The target is a YjzC family protein from Planctomycetia, shown here as a sequence that may be only one domain of it.

Target sequence: MSTSTQVRIHTGQPCPASGIYRFDGYLDGTIYPSPLPGEREVALSRPNIAPPIRSANKGCFWLLVRPS

Starting binder, a nanobody: QVQLQESGGGLVQAGGSLRLSCAASGRTEDLFLMGWFRQAPGKEREFVTAILWSSGRTNYADSVKGRFTISRDNAKNTAYLQMNSLKPEDTAVYYCAGEPGFSRPDGDDIDYWGQGTQVTVSS

In silico complex, binder last:
């Protein structure tokens, strides 16, 4: 785990825990342009690779908000 | 629908400070991102700053980094813009903007905008 109690991963990283992940900013340090509404959360199963925001063609951080 | 109520602004001497507020009401559960854009006379509207509503992550235009700070109070659905070390080139109408959970900047959906507030920085 790269964090204490809050799981935060990035595009290209295998997810360490299954659940619903929420967009938490782009890898380049920006948060704009906004992801499409359908891209703002993603369901990942361990160890699926975290995706980019495809509408922006940019990698991003993902924050685990609802473990499964 | 989300309604944005802006406050703050005015005239200030170079080197001074102002604080802008933007209170959201209505269907605020759909808010994803809030921020400010500005438009100076004869120029295109430009991005100033934004904050992700859920996490508090922020983004600043290079021209304001280190001088402006955006913050939020989720309980009041209000964003704040602290503007320090103001320069004459910061003179503009500042627009609060909010994005709902289903809109894009380049999409067909309606973004939410405040009416704008004048900030004038005298030299």
């Amino acid at each position: 785990m790269s964090t204490s109690t809050q799981v935060r991963i990035h595009t290209g990283q295998p997810c360490p825990a299954s659940g619903i992940y929420r967009f938490d900013g782009y890898l380049d340090g920006t948060i704009y342009p906004s992801p499409l509404p359908g891209e703002r959360e993603v369901a990942l199963s361990r160890p699926n690779i975290a995706p980019p925001i495809r509408s922006a063609n940019k990698g991003c951080f993902w924050l685990l908000v609802r473990p499964s | 629908q989300v309604q944005l109520q802006e406050s703050g602004g005015g005239l200030v001497q170079a080197g001074g400070s102002l604080r802008l507020s933007c209170a959201a009401s209505g269907r605020t559960e759909d808010l994803f991102l809030m921020g400010w854009f500005r438009q100076a006379p004869g120029k295109e509207r430009e991005f100033v700053t934004a904050i992700l509503w859920s996490s508090g992550r922020t983004n600043y235009a290079d021209s304001v980094k280190g001088r402006f700070t955006i913050s939020r109070d989720n309980a009041k659905n209000t964003a704040y813009l602290q503007m320090n070390s103001l320069k004459p080139e910061d003179t503009a109408v500042y627009y609060c903007a909010g994005e709902p959970g289903f809109s894009r900047p380049d999409g067909d959906d309606i973004d939410y905008w405040g009416q704008g507030t004048q900030v004038t920085v005298s030299s």

Every structure and every verdict on binding below was computed, and nothing was measured in a laboratory.

The first design carried Arg57Tyr, in CDR2, the second of the nanobody's three binding loops (residues are numbered straight along each chain as shown). This edit is predicted to weaken binding. The starting binder had no reliably placed pose on the target, and neither did the Tyr57 version, so there are no trustworthy contacts to compare. What can be said is chemical: arginine's positive charge was exchanged for a neutral aromatic ring. The starting binder stayed the incumbent.

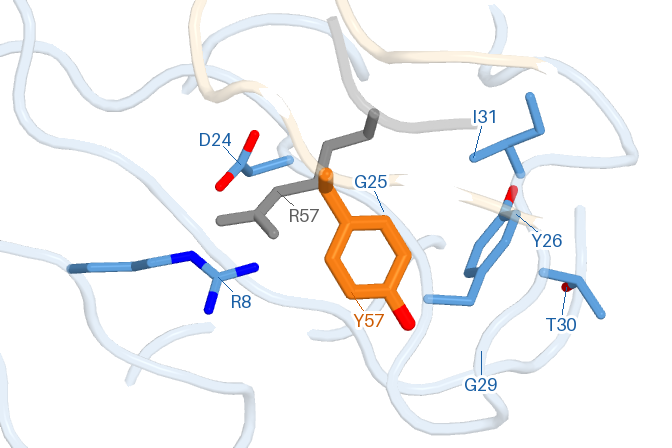
Close-up of Arg57Tyr, with the old side chain in gray, the new one in orange and the target's residues, including Arg8, Asp24 and Ile31, in blue. In every panel, a dashed line is a polar contact in that particular model; the discussion ignores those that don't recur across predictions.

The next design returned to the starting sequence and combined Phe32Ser, in CDR1, with Arg57His, in CDR2. The pair was disfavored by the calculation. Serine is small and polar where phenylalanine is large and aromatic, while histidine keeps a ring but usually carries much less positive charge than arginine. Again the model could not place either version with confidence, so the contacts do not show which edit did the harm. Neither was kept.

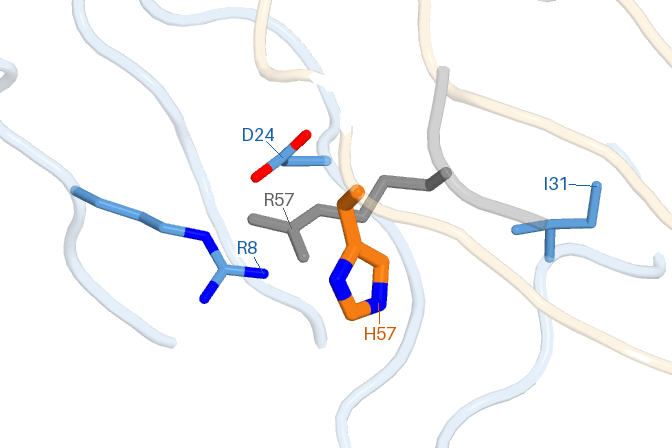
Close-up of Arg57His, with the target's Arg8, Asp24 and Ile31.

Leu31Ile plus Ile110Met came next, one edit in CDR1 and the other in CDR3. The calculation saw practically no difference from the incumbent. Both are conservative swaps between nonpolar side chains of similar size, which may be why so little changed, though without a dependable pose the contacts cannot confirm it. With no gain to bank, the incumbent was left as it was.

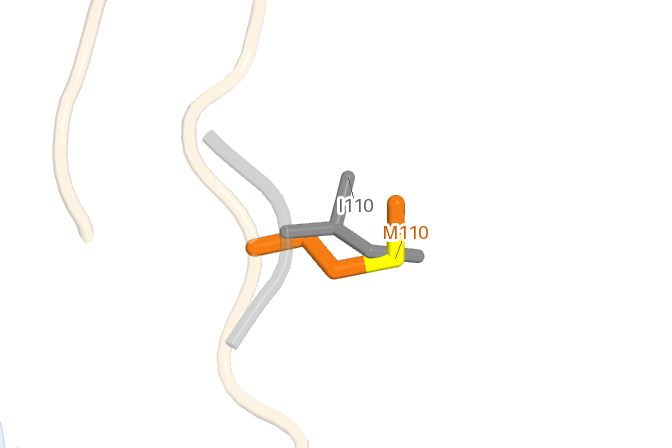
Close-up of Ile110Met, with the old binder laid onto the new pose and no target residue close enough to be drawn.

Another design paired Leu33Asp, in CDR1, with Pro105Leu, in CDR3. Together they are predicted to weaken binding. The first places a negative charge where there had been a greasy side chain; the second trades a rigid proline for a flexible nonpolar residue. The change at 33 is the more drastic chemically, but no confident contacts were available before or after, and the two were not tested apart. Both were dropped.

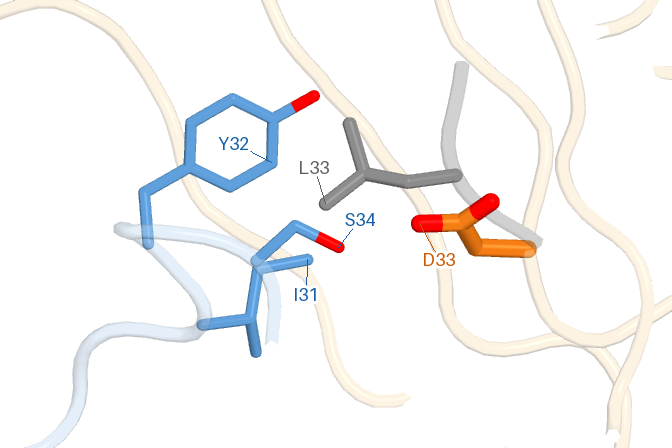
Close-up of Leu33Asp, with the target's Ile31, Tyr32 and Ser34.

Leu52Lys was tried alone, in CDR2. It was disfavored by the calculation. The edit replaces a nonpolar side chain with a long, positively charged one, and a buried or greasy contact would be expected to suffer from that. Whether Leu52 was making such a contact could not be read at this stage, because the binder still had no settled position on the target. The leucine stayed.

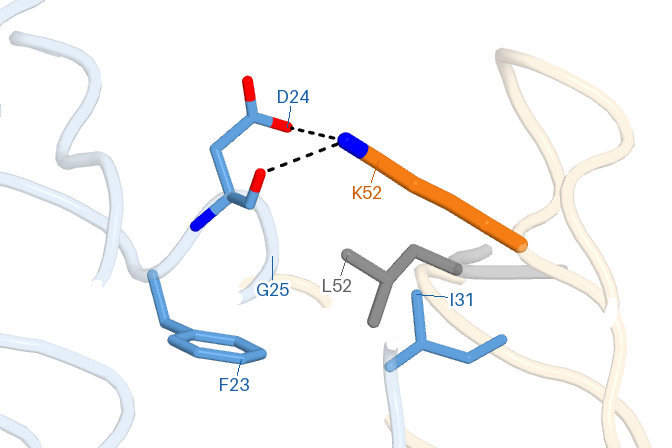
Close-up of Leu52Lys, with the target's Phe23, Asp24, Gly25 and Ile31.

Pro100Arg moved attention to CDR3. This single edit is predicted to strengthen binding by a large margin, and it became the new incumbent. It also came with a change in what could be seen: the model now placed the binder confidently, with residue 100 making a hydrogen bond to the target's Arg40. That bond comes from the binder's backbone, not from the new arginine side chain. Proline restricts the backbone more than other residues do, so relief from that restriction may have helped the loop settle. The old contacts are unknown, so this remains a tentative reading.

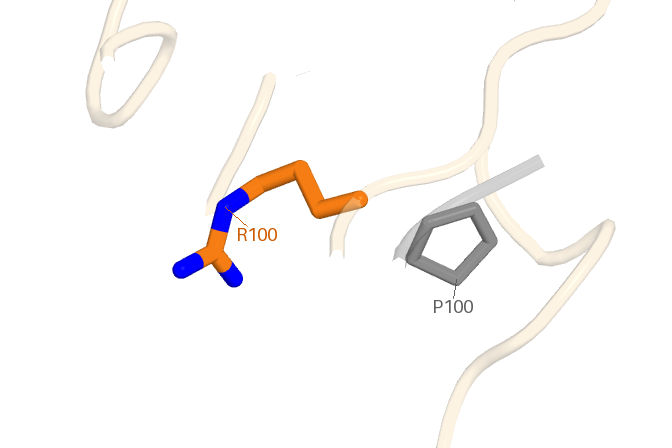
Close-up of Pro100Arg, with no target residue close enough to be drawn.

On this new background, Phe32Glu in CDR1 was joined with Phe102Glu in CDR3. The double edit is predicted to weaken binding severely. In the incumbent, Phe32 lay against the target's Phe23, Pro35 and Arg40, while Phe102 lay against its Arg22, Arg40 and Glu41. With both rings replaced by acids, no confident pose remained. Two broad aromatic surfaces had been lost at once, a likely reason for the drop, but this design alone cannot divide the blame. The incumbent kept both phenylalanines.

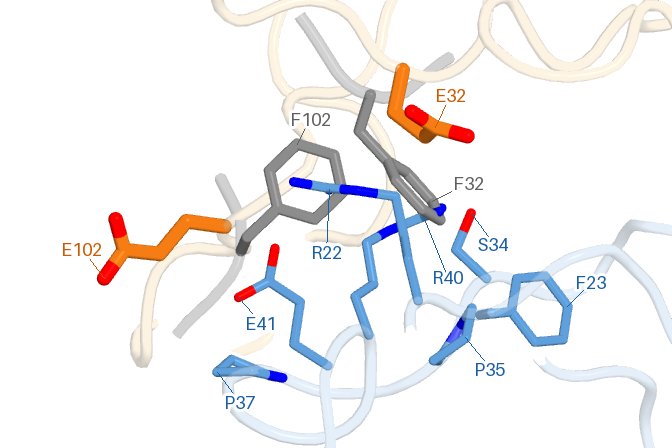
Close-up of Phe32Glu and Phe102Glu, with target residues including Phe23, Pro35, Arg40 and Glu41.

Leu33Ser plus Arg57Asp returned to two positions seen earlier. The calculation strongly disfavored the combination. Before the change, Leu33 made only glancing contact with the target's Ile31 and Ser34. Arg57 was busier: it formed a salt bridge with the target's Asp24 and also lay against Ile31, despite sitting near the target's like-charged Arg8. Aspartate reverses the charge at 57, so it cannot keep that salt bridge and would probably repel Asp24 instead. The confident pose vanished, and although the charge reversal is a reasonable suspect, Leu33Ser was never separated from it. Neither edit was carried forward.

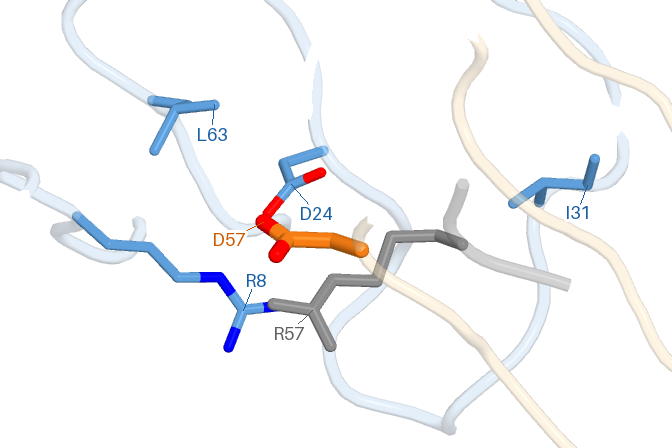
Close-up of Arg57Asp, with the target's Arg8, Asp24, Ile31 and Leu63.

Gly101Leu plus Ile110Met made two changes in CDR3. The pair is predicted to strengthen binding, and both edits joined Pro100Arg in the incumbent. Gly101 had offered only a backbone hydrogen bond to the target's Arg40. Leu101 gave that up but laid a side chain against the target's Arg22 and Glu41. Met110 reached the target's Pro37, where Ile110 had held no steady contact. Elsewhere, Leu33 now rested on the target's Ile31, while Phe102 let go of Arg22 and Arg40 and kept its contact with Glu41. Added nonpolar surface probably helped, but the credit belongs to the pair.

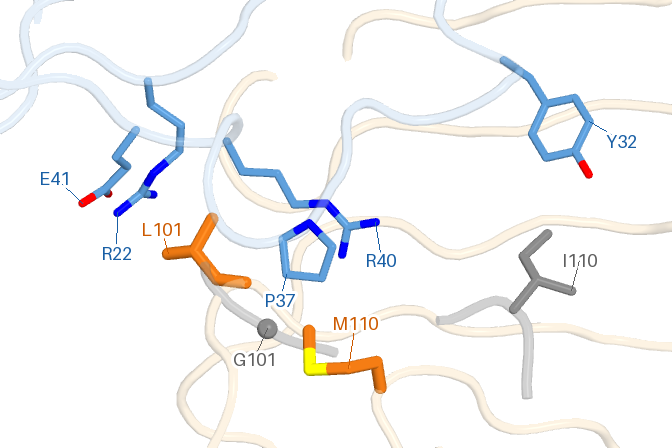
Close-up of Gly101Leu and Ile110Met, with the target's Arg22, Tyr32, Pro37, Arg40 and Glu41.

Phe32Leu was then combined with Phe102His. Predicted binding fell sharply. Leu32 stayed against the target's Arg40 but lost Phe23 and Pro35, and His102 made only slight contact with Pro37 and Glu41. The disturbance spread: Leu33 left Ile31, Ser54 lost a hydrogen bond to Arg22, and Met110 left Pro37. Leucine is nonpolar but smaller than phenylalanine and not aromatic, which suggests that greasiness alone may not satisfy the site facing residue 32. The histidine could have contributed too. The incumbent was unchanged.

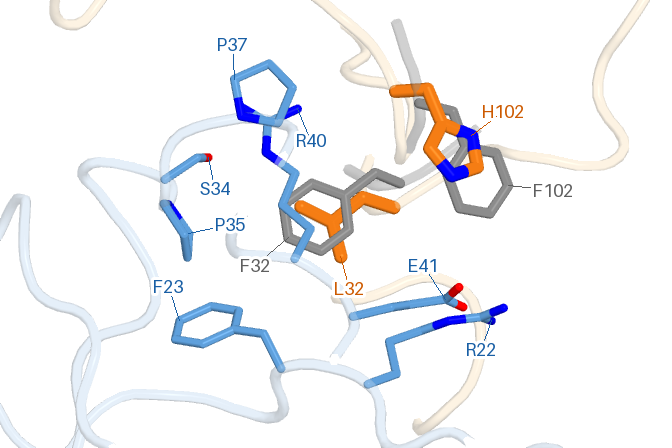
Close-up of Phe32Leu and Phe102His, with target residues including Phe23, Pro35, Arg40 and Glu41.

Phe32Asn tested position 32 by itself. It was heavily disfavored by the calculation. Instead of the phenylalanine's broad contact with the target's Phe23, Pro35 and Arg40, the small polar asparagine just grazed Ser34 and Arg40. Glu99 of the binder gained some contact with Arg40, but Ser54 lost its hydrogen bond to Arg22 and Met110 its contact with Pro37. Here no second edit clouds the result: the loss follows from replacing the phenylalanine, most likely because asparagine offers too little nonpolar surface. Phe32 was retained.

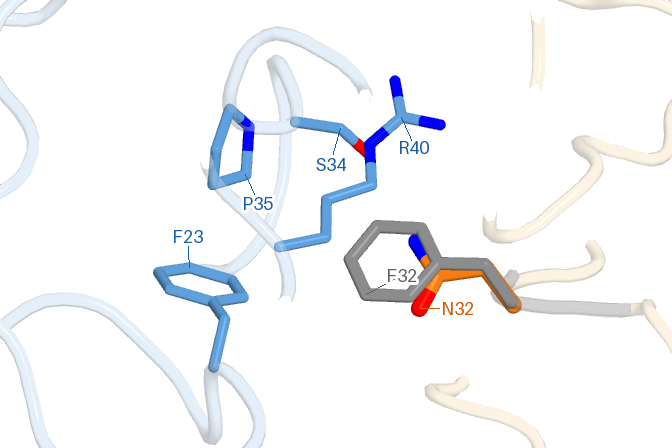
Close-up of Phe32Asn, with the target's Phe23, Ser34, Pro35 and Arg40.

Glu99Gln plus Leu101Tyr altered two neighbors in CDR3. Predicted binding was essentially level with the incumbent. Glu99 had made a hydrogen bond to the target's Ser34 and a salt bridge with its Arg40; the neutral Gln99 kept the first and exchanged the second for simple packing. Tyr101 held Leu101's contacts with Arg22 and Glu41 and added Arg40. Other contacts shifted as well, with Asp109 and Met110 reaching the target's Tyr32 while Ser54 lost its bond to Arg22. Gains and losses may have balanced, but the separate effects are hidden. The incumbent kept Glu99 and Leu101.

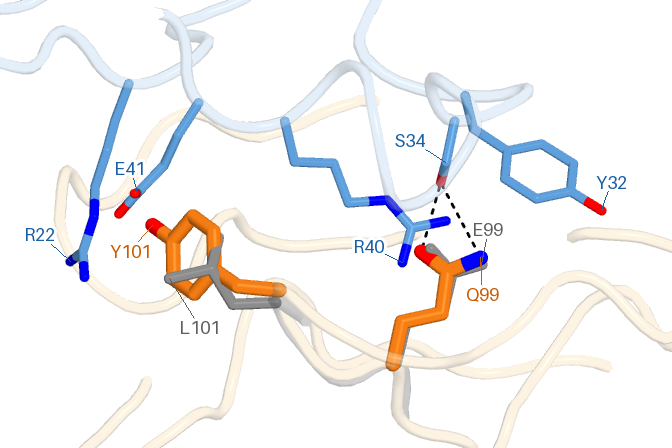
Close-up of Leu101Tyr and Glu99Gln, with the target's Arg22, Tyr32, Ser34, Arg40 and Glu41.

Phe32Ala cut the side chain at 32 back to a single methyl group. It is predicted to weaken binding drastically. The contacts with the target's Phe23, Pro35 and Arg40 went, and so did the confident pose. Alanine adds no charge and little polarity, so the simplest inference is that the missing bulk of the ring was enough to cause the loss. This edit, too, was left behind.

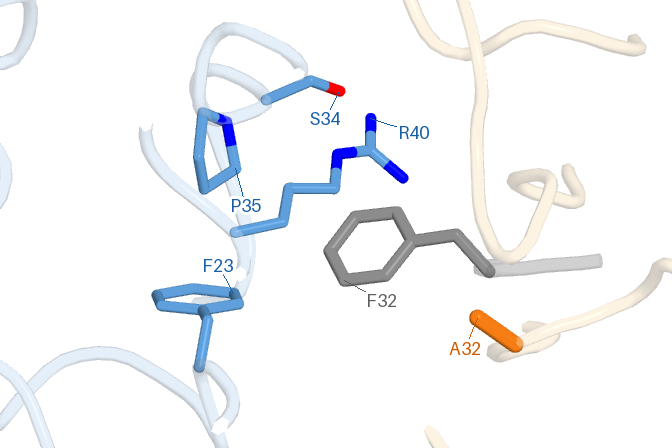
Close-up of Phe32Ala, with the target's Phe23, Ser34, Pro35 and Arg40.

Phe102Lys examined the other phenylalanine alone. The calculation rated it about equal to the incumbent. Phe102 had been touching only the target's Glu41, and Lys102 held no steady contact at all, even though its charge is opposite to that of Glu41. Leu101 meanwhile picked up contact with Arg40, and Ser54 lost its bond to Arg22. With Leu101 in place, then, the ring at 102 looks dispensable, quite unlike the one at 32. Phe102 nonetheless remained in the incumbent.

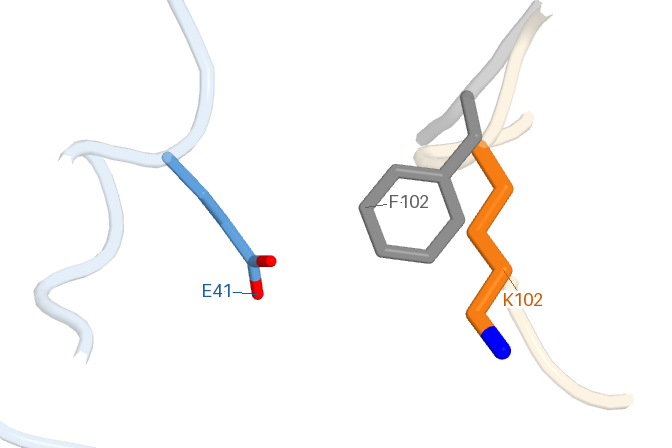
Close-up of Phe102Lys, with the target's Glu41.

Ser54Met plus Ser55Gly changed adjacent residues in CDR2. Together they are predicted to weaken binding greatly. Met54 exchanged a hydrogen bond to the target's Arg22 for packing against Arg22, Leu63 and Val65. Gly55, with no side chain, lost Ser55's hydrogen bond to Asp24 and scarcely met that residue. Leu33 and Met110 also lost their contacts with Ile31 and Pro37. The missing polar partner for Asp24 is a plausible cause, but the methionine was not cleared by this design. Both serines stayed.

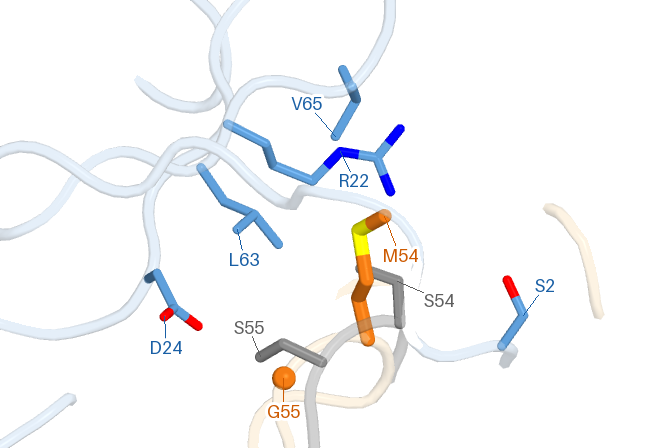
Close-up of Ser54Met and Ser55Gly, with target residues including Arg22, Asp24, Leu63 and Val65.

Ser54Leu plus Pro105Lys left Ser55 alone. The combination was favored by the calculation, and both edits entered the incumbent. Leu54 gave up the serine's hydrogen bond to the target's Arg22 and packed against that residue instead. Lys105, like Pro105 before it, had no steady contact with the target, while Met110 lost its hold on Pro37. The nonpolar contact at 54 is the more visible candidate for the gain, though an indirect effect of Lys105 cannot be excluded.

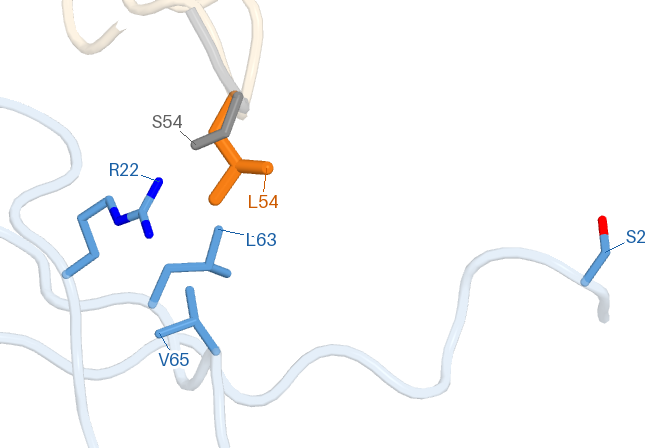
Close-up of Ser54Leu, with the target's Ser2, Arg22, Leu63 and Val65.

Asn59Asp, in CDR2, was joined with Arg100Ile, in CDR3. Predicted binding was about the same as before. Asp59 kept all of Asn59's contacts: packing against the target's Thr30 and Ile31, and side-chain hydrogen bonds to the backbone of Ile31 and Tyr32. Ile100 likewise preserved the backbone hydrogen bond to Arg40. That continuity fits the flat result, and it suggests that an arginine side chain is not essential at 100. The incumbent stood.

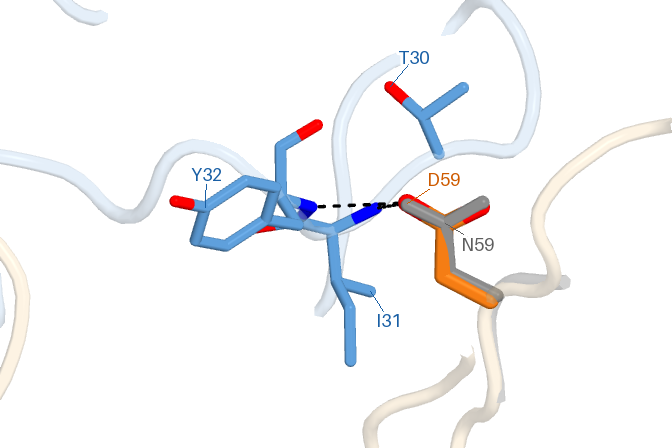
Close-up of Asn59Asp, with the target's Thr30, Ile31 and Tyr32.

The best design by prediction therefore carries Pro100Arg, Gly101Leu, Ile110Met, Ser54Leu and Pro105Lys. It is predicted to bind far better than the starting binder, and its modelled interface is confident.

Best design: QVQLQESGGGLVQAGGSLRLSCAASGRTEDLFLMGWFRQAPGKEREFVTAILWLSGRTNYADSVKGRFTISRDNAKNTAYLQMNSLKPEDTAVYYCAGERLFSRKDGDDMDYWGQGTQVTVSS

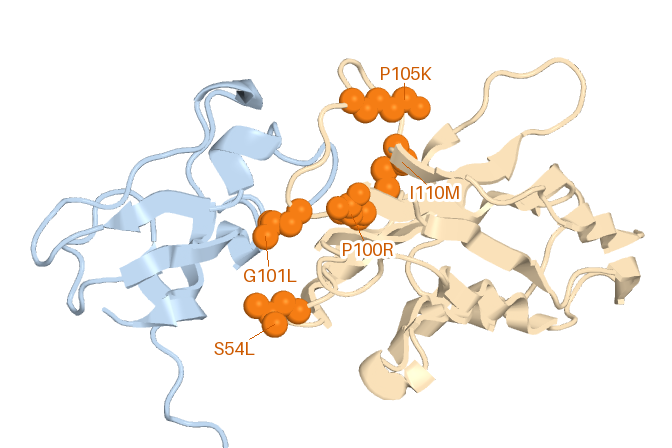
The whole final complex, with the target in pale blue, the binder in pale orange and the side chains that differ from the start as orange spheres.

What this target wants, as far as the predictions go, is first of all a large aromatic side chain at position 32, resting on its Phe23, Pro35 and Arg40. Alanine and asparagine each failed there alone, and serine, leucine and glutamate fared badly in company. Around the target's Ile31, the predictions favor nonpolar residues at 33 and 52. Lysine at 52 was disfavored, as were the designs with aspartate or serine at 33, though those two always had a partner edit.

The target's Asp24 calls for a positive charge at 57 and probably a small hydrogen-bonding residue at 55. Avoid an acid at 57 in particular. At 59, asparagine and aspartate both appear able to hold the backbone of Ile31 and Tyr32.

Near the target's Arg22, leucine suits 54 and either leucine or tyrosine seems workable at 101, with all of that evidence coming from paired edits. Glu99 can pair with Arg40, but glutamine may serve. At 100, the predictions favor moving away from proline, and arginine and isoleucine both keep the backbone bond to Arg40. Position 102 looks tolerant, so it is a better place to experiment than 32.